Interviewer: The target is a peptidase M10 metallopeptidase domain-containing protein from the Terrabacteria group, possibly a single domain of it: MKRLLRTLAAGAALSAVAAAPAAASHSWNNYHWARTANPFTLQVGDNVLGDWDTHLRTANGDWSASAVMDTPTVPGTSNRRCSMTAGTAQVCNAKYGNNGWLGLASINLSGSHIMQASAKMNDTYFAGATYNNPNEKLHVMCQEIGHTFGLGHTSEDGSSQNTCMDYFSNTGTAATSTTSTHPNQHDYDQLAAIYSHTDSMSTLASSPATSAGMAGRSDARAYRTQRTDRGNHSEIMEHFSDGTTRITDVLWADGPRPTVDRG

The starting binder is this nanobody: DVQLVESGGGLVQAGGSLRLSCAASGFTENVRLLYWGRQAPGKGREWVSGIGVRSGNTAYASSVKGRFTISRDNAKNTLYLQMNNLKPEDTALYYCARTDQVEGGIKHYWGQGTQVTVSS

Where do they meet?

Designer: The site includes target loop residues N38, P39, A67, V68 and D70, and helical residues A65, Q185, Y188 and A192. The nanobody's CDR1 lies against target P39 and A67, CDR2 meets the helical residues, and CDR3 reaches target D70, with further contacts from the framework. Numbering is sequential along each chain, with no antibody scheme. All structures and binding effects here are computed predictions, not experimental measurements.

Interviewer: The first step is N57M, in the binder's CDR2. What happens?

Designer: It is strongly disfavored by the calculation. Binder N57 hydrogen-bonds to the backbone of target A65 and to Q185, while resting against target Y188. With methionine, the nanobody cannot be placed reliably. A longer side chain without the amide probably suits this polar spot poorly. The starting design remains the current lead.

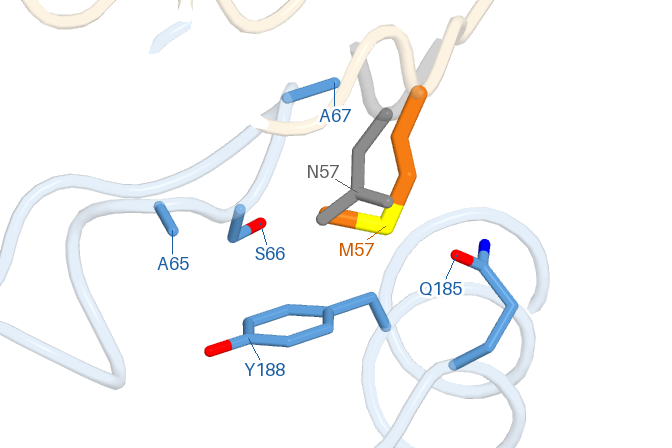
N57M near target A65, A67, Q185 and Y188, with the old side chain gray, the new one orange and target residues blue. Only one of the repeated predictions is pictured each time, with dashes for its possible hydrogen bonds; a bond that most other predictions lack is treated as absent in the text.

Interviewer: What about G104Y, in CDR3?

Designer: That substitution is predicted to boost binding. The glycine has no consistent contact with the target, whereas tyrosine lies against V74 and P75 on a target strand. Its ring plausibly covers nonpolar surface that glycine cannot reach. G104Y is carried forward in the current lead.

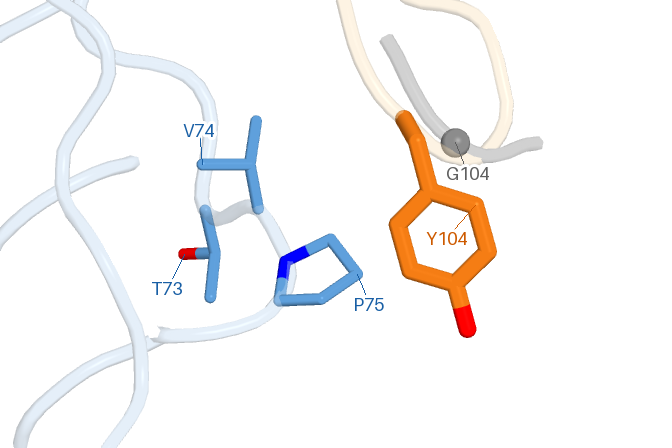
G104Y beside target T73, V74 and P75.

Interviewer: How does R32F fare in CDR1?

Designer: The predicted effect is large and negative. Binder R32 only grazes target S64 and D70, yet with phenylalanine no dependable pose emerges. Those light contacts do not explain so large a loss, though a positive charge may suit the neighborhood of the acidic D70. Arginine stays.

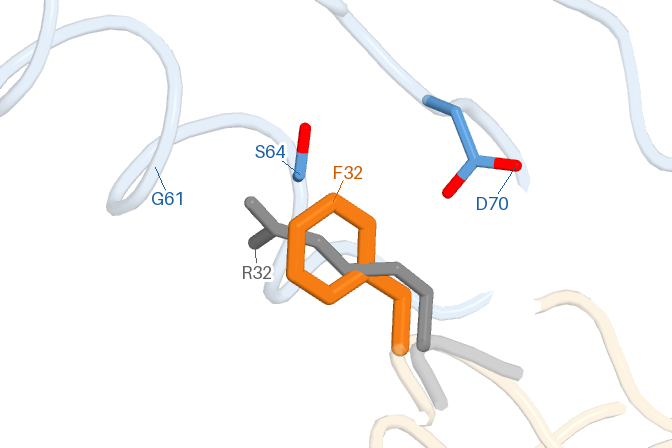
R32F with target G61, S64 and D70.

Interviewer: And its CDR1 neighbor, with L33T?

Designer: This variant is expected to be a weaker binder than the current lead. Leucine sits against target P39 and A67, which the shorter threonine hardly reaches. Elsewhere, binder R32 gains a salt bridge to target D70, and binder T99 and I106 meet target P39. However, binder A59 loses target A67, and binder I106 loses target T41. The lost packing seems to outweigh the gains in this design, so leucine is retained.

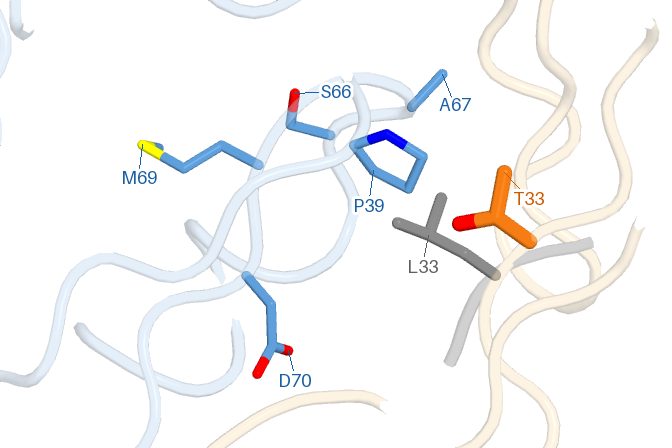
L33T among target P39, S66, A67 and D70.

Interviewer: What does Q101R do in CDR3?

Designer: It is favored by the calculation. Glutamine only brushes target P72, and arginine makes similarly light contact with target S64 and D70. The clearer changes are nearby: binder R32 gains a hydrogen bond to the backbone of target S64 and a salt bridge with D70, while binder I106 trades target T41 for P39. The benefit may be partly indirect, and partly due to added positive charge near the aspartate. The current lead is now G104Y+Q101R.

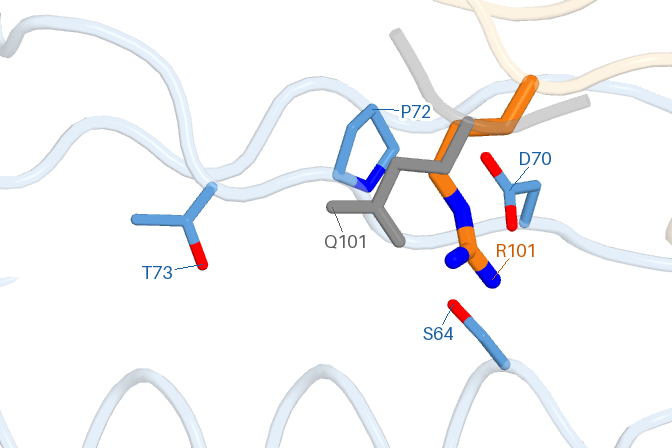
Q101R alongside target S64, D70, P72 and T73.

Interviewer: Back in CDR2, how does N57T compare?

Designer: It is predicted to diminish binding. Threonine keeps the hydrogen bond to target Q185 and the contact with Y188, and adds contact with A67, but the bond to the target's A65 backbone disappears. Binder R54 gains a salt bridge to target D62, among other new CDR2 contacts, while binder Y104 loses target V74 and P208 and binder I106 loses target P39. Threonine apparently does only part of the amide's job, and the current lead is unchanged.

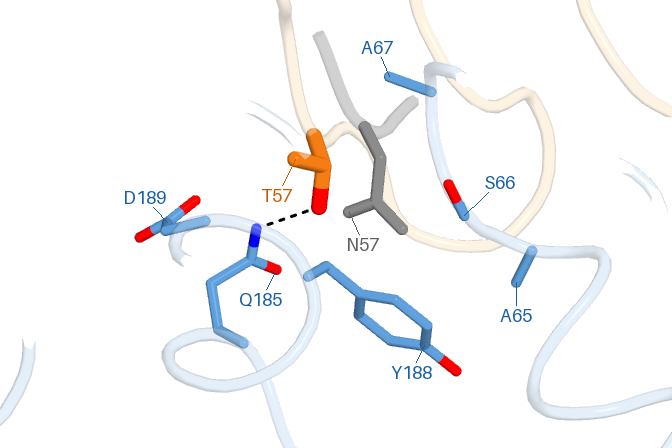
N57T near target A65, A67, Q185 and Y188.

Interviewer: What is the result for G50Y, also in CDR2?

Designer: The variant is expected to be a much weaker binder. Binder G50 is just within reach of target A67, and with tyrosine there is no trustworthy placement of the nanobody. My inference is that there is too little room for a ring here. Glycine is kept.

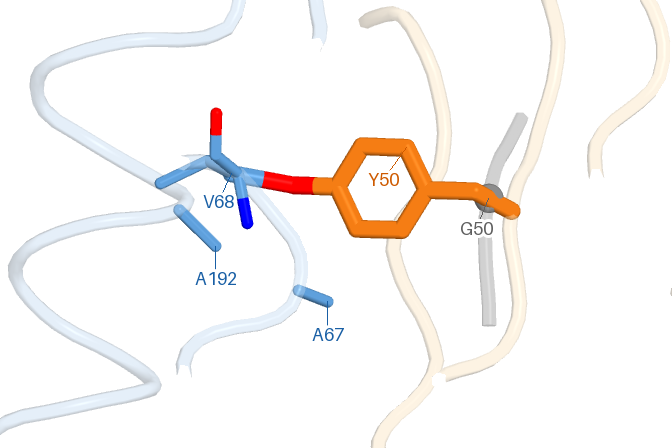
G50Y with target A67, V68 and A192.

Interviewer: And H108Y, in CDR3?

Designer: The predicted effect is negative. Histidine rests on target P39, and tyrosine preserves that contact while adding a hydrogen bond to the proline's backbone. Meanwhile, binder R32 loses its packing against target S64, and binder I106 comes away from target P39. Those losses may cost more than the new bond provides, so a substitution has to be judged across the whole interface. Histidine stays.

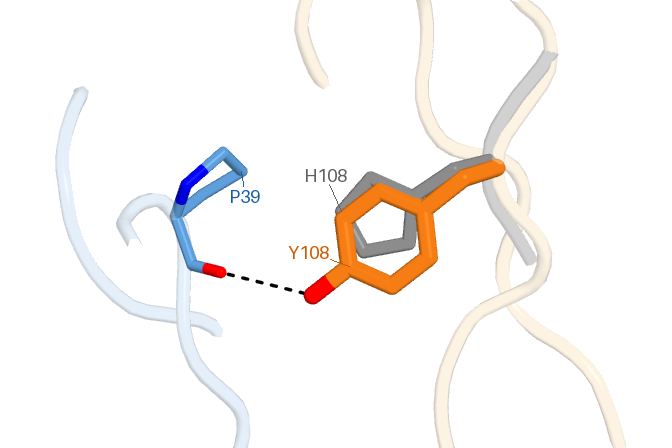
H108Y next to target P39.

Interviewer: How does the step A59G turn out, in CDR2?

Designer: It is predicted to diminish binding sharply. The alanine fits against target A67 and A192, which glycine scarcely touches. Binder N57 also loses its hydrogen bond to target Q185, and binder S62 loses its backbone-to-backbone bond with target S196, though another bond to that serine forms. New contacts from binder W47 and T58 do not appear to compensate. The methyl group probably helps seat this part of the nanobody, and the current lead keeps it.

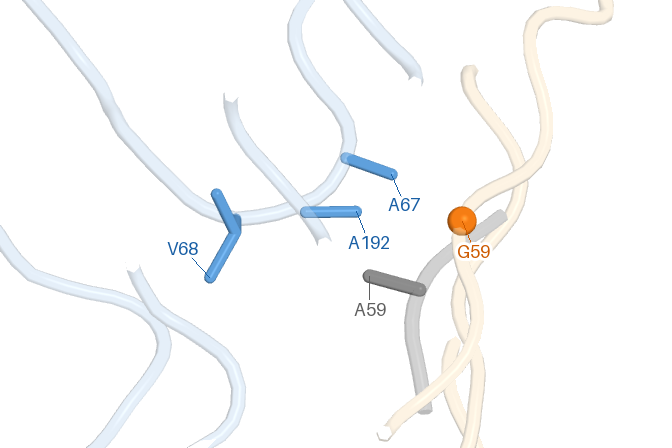
A59G beside target A67, V68 and A192.

Interviewer: What comes of I106W, in CDR3?

Designer: Predicted binding is essentially unchanged. Like isoleucine, tryptophan lies against target P39 and D70, and it adds hydrogen bonds to target T41 and the F40 backbone. Binder R101 gains contact with target D70, but binder R32 loses its salt bridge there and its packing against target S64. Gains and losses seem to cancel, so the substitution is not carried forward.

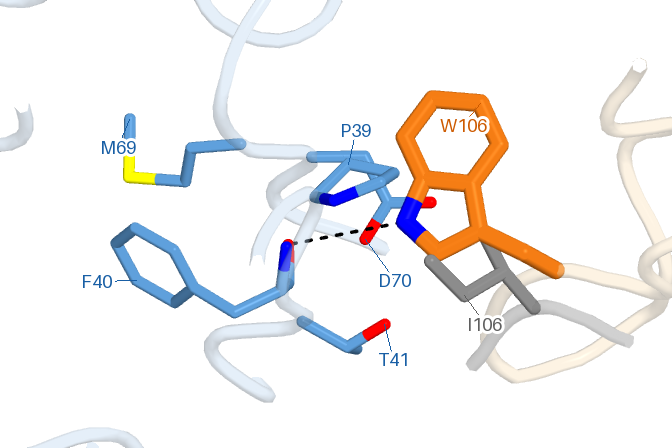
I106W among target P39, F40, T41 and D70.

Interviewer: What does L33T do when applied to G104Y+Q101R?

Designer: Here it is expected to give a stronger binder. Threonine gives up leucine's contact with target P39 but now sits properly against A67. Binder R101 gains contact with target D70, and binder I106 with target F40, while binder R32 and A59 lose packing against target S64 and A67, respectively.

The same substitution is disfavored without Q101R, the only sequence difference between the two backgrounds. Perhaps the arginine shifts how the loops settle, letting the smaller residue fit. The current lead becomes G104Y+Q101R+L33T.

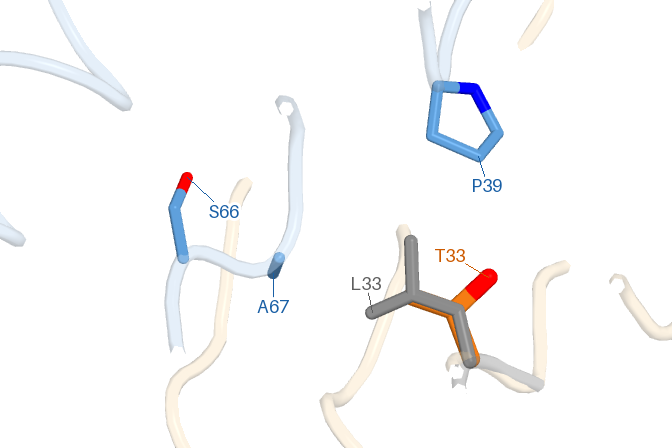
L33T with target P39, S66 and A67.

Interviewer: How about G50R, in CDR2?

Designer: It is heavily disfavored by the calculation. Glycine's glancing contact with target A67 gives way to a complex with no reliable pose. Arginine and tyrosine differ chemically but are both large, which suggests that crowding is their shared problem. Position 50 of the binder remains glycine.

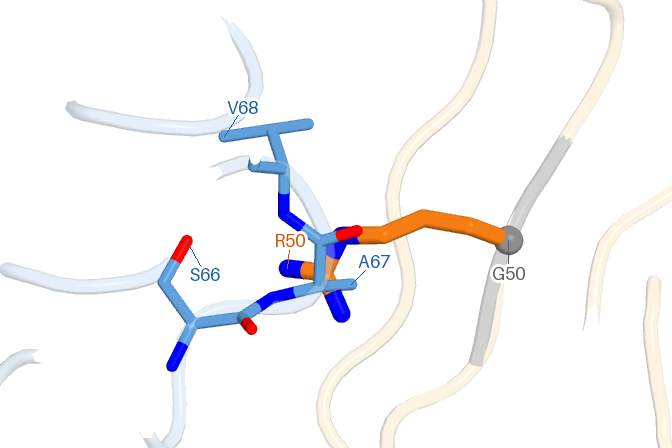
G50R near target S66, A67 and V68, with the variant superimposed on the earlier design's pose.

Interviewer: And A59V, in the same loop?

Designer: The predicted effect is strongly negative. In the current lead, binder A59 nestles against target A192, while with valine the binding arrangement is uncertain. Taken with A59G, this suggests a narrow size window, where glycine leaves a gap and branched valine needs too much space. Alanine is retained.

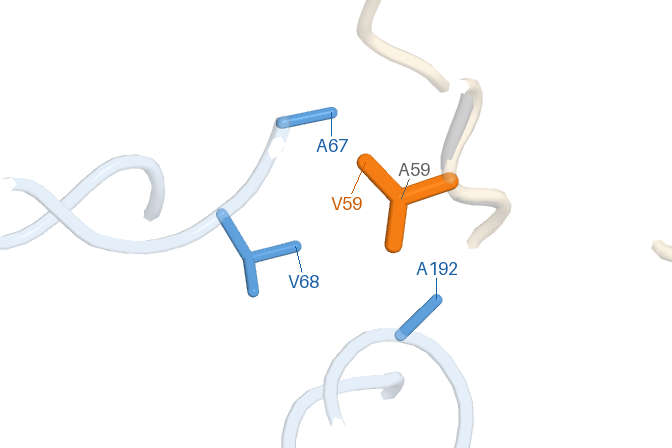
A59V near target A67, V68 and A192, with the variant overlaid on the earlier design's pose.

Interviewer: What does N57V do in CDR2?

Designer: It is expected to make a weaker binder. Valine still leans on target Y188, but its side chain cannot hydrogen-bond to target Q185 or the A65 backbone. Binder I106 also loses target F40. Methionine, threonine and valine all fall short, consistent with asparagine having the length and polarity to link these parts of the target. The current lead stands.

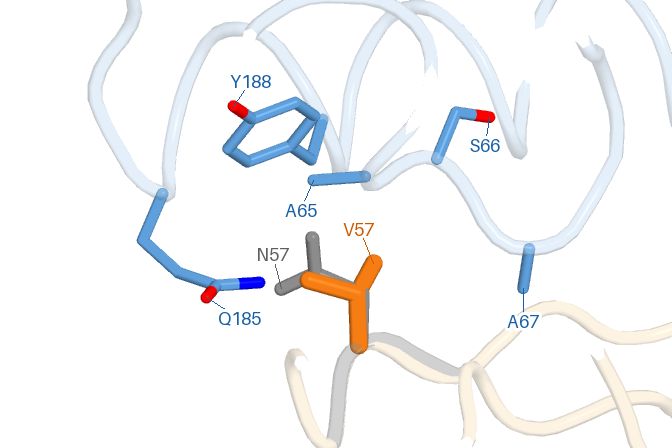
N57V with target A65, A67, Q185 and Y188, the old binder being superimposed on the new pose.

Interviewer: How does Y104T fare, in CDR3?

Designer: That step is predicted to diminish binding greatly. In the current lead, the tyrosine spreads across target Q43, V74, P75 and P208. Threonine merely skims target T41, Q43, P72 and P208, and binder I106 again loses target F40. Threonine has a hydroxyl too, so the broad ring and its reach are probably what matter, as the comparison with glycine also suggests. Tyrosine stays.

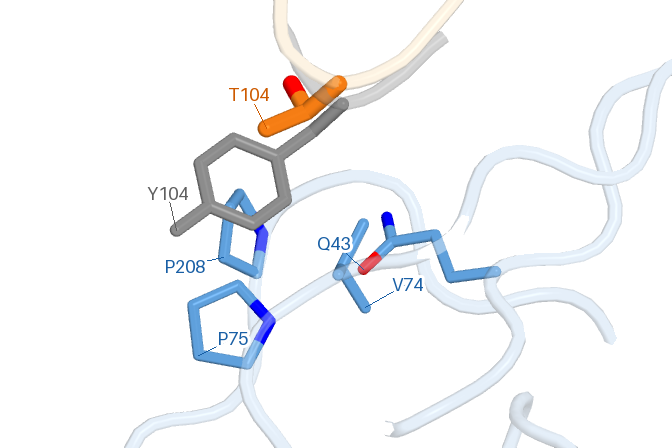
Y104T beside target Q43, V74, P75 and P208.

Interviewer: And I106Y, nearby in CDR3?

Designer: It is strongly disfavored by the calculation. Isoleucine contacts target P39, F40 and D70, whereas tyrosine keeps P39 and F40 but loses D70. Bulk alone is an unlikely cause, since tryptophan is tolerated in an earlier background. Tryptophan keeps the D70 contact, which may matter, but the contacts do not fully explain so large a drop. Isoleucine is kept.

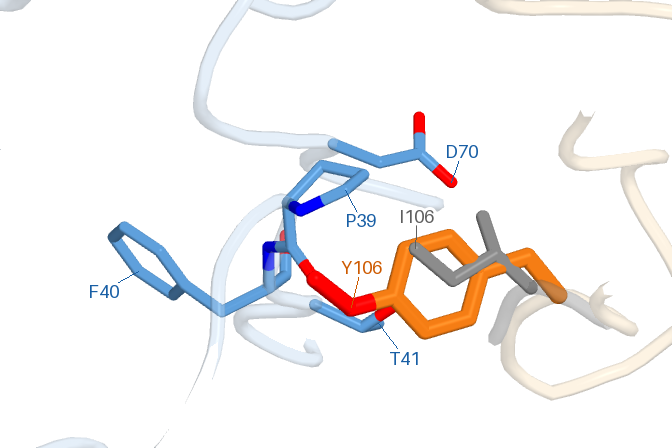
I106Y among target P39, F40, T41 and D70.

Interviewer: Which design ranks highest overall?

Designer: L33T+Q101R+G104Y, which has a confidently modelled interface and is expected to be a much stronger binder than the start. Its sequence is: DVQLVESGGGLVQAGGSLRLSCAASGFTENVRTLYWGRQAPGKGREWVSGIGVRSGNTAYASSVKGRFTISRDNAKNTLYLQMNNLKPEDTALYYCARTDRVEYGIKHYWGQGTQVTVSS

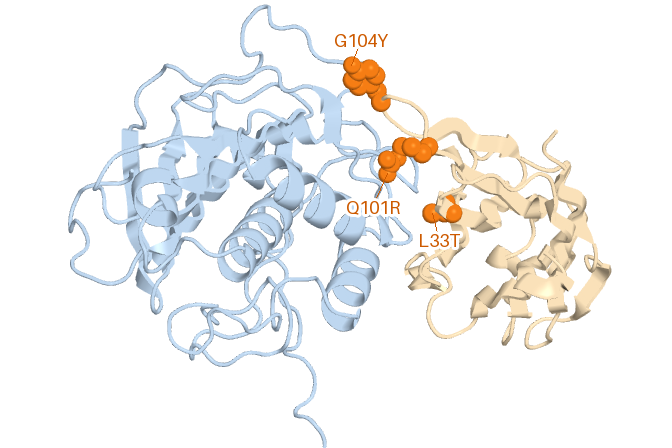
The whole final complex, with the target pale blue, the binder pale orange and the side chains from L33T+Q101R+G104Y as orange spheres.

Interviewer: What does this target want from a binder?

Designer: The predictions favor a broad ring, here tyrosine, at binder position 104 to cover target V74, P75 and their neighbors. They favor arginines at binder positions 32 and 101, both of which end up hydrogen-bonded to target S64 and salt-bridged to D70. In CDR2, they favor asparagine at 57 to link target A65 and Q185, alanine at 59 against target A192, and glycine at 50.

Around target P39, binder Y35, T99, I106 and H108 supply packing. Framework W47 contacts target N38 and V68, and framework S62 bonds to the backbone of target S196. Threonine at binder position 33 is preferred to leucine only with R101 present.

On the binder, the predictions argue against bulk at 50, a larger or smaller residue at 59, losing the amide at 57, a small residue at 104, phenylalanine at 32, and tyrosine at 106 or 108. An extra hydrogen bond need not improve predicted binding when neighboring contacts are lost along with it.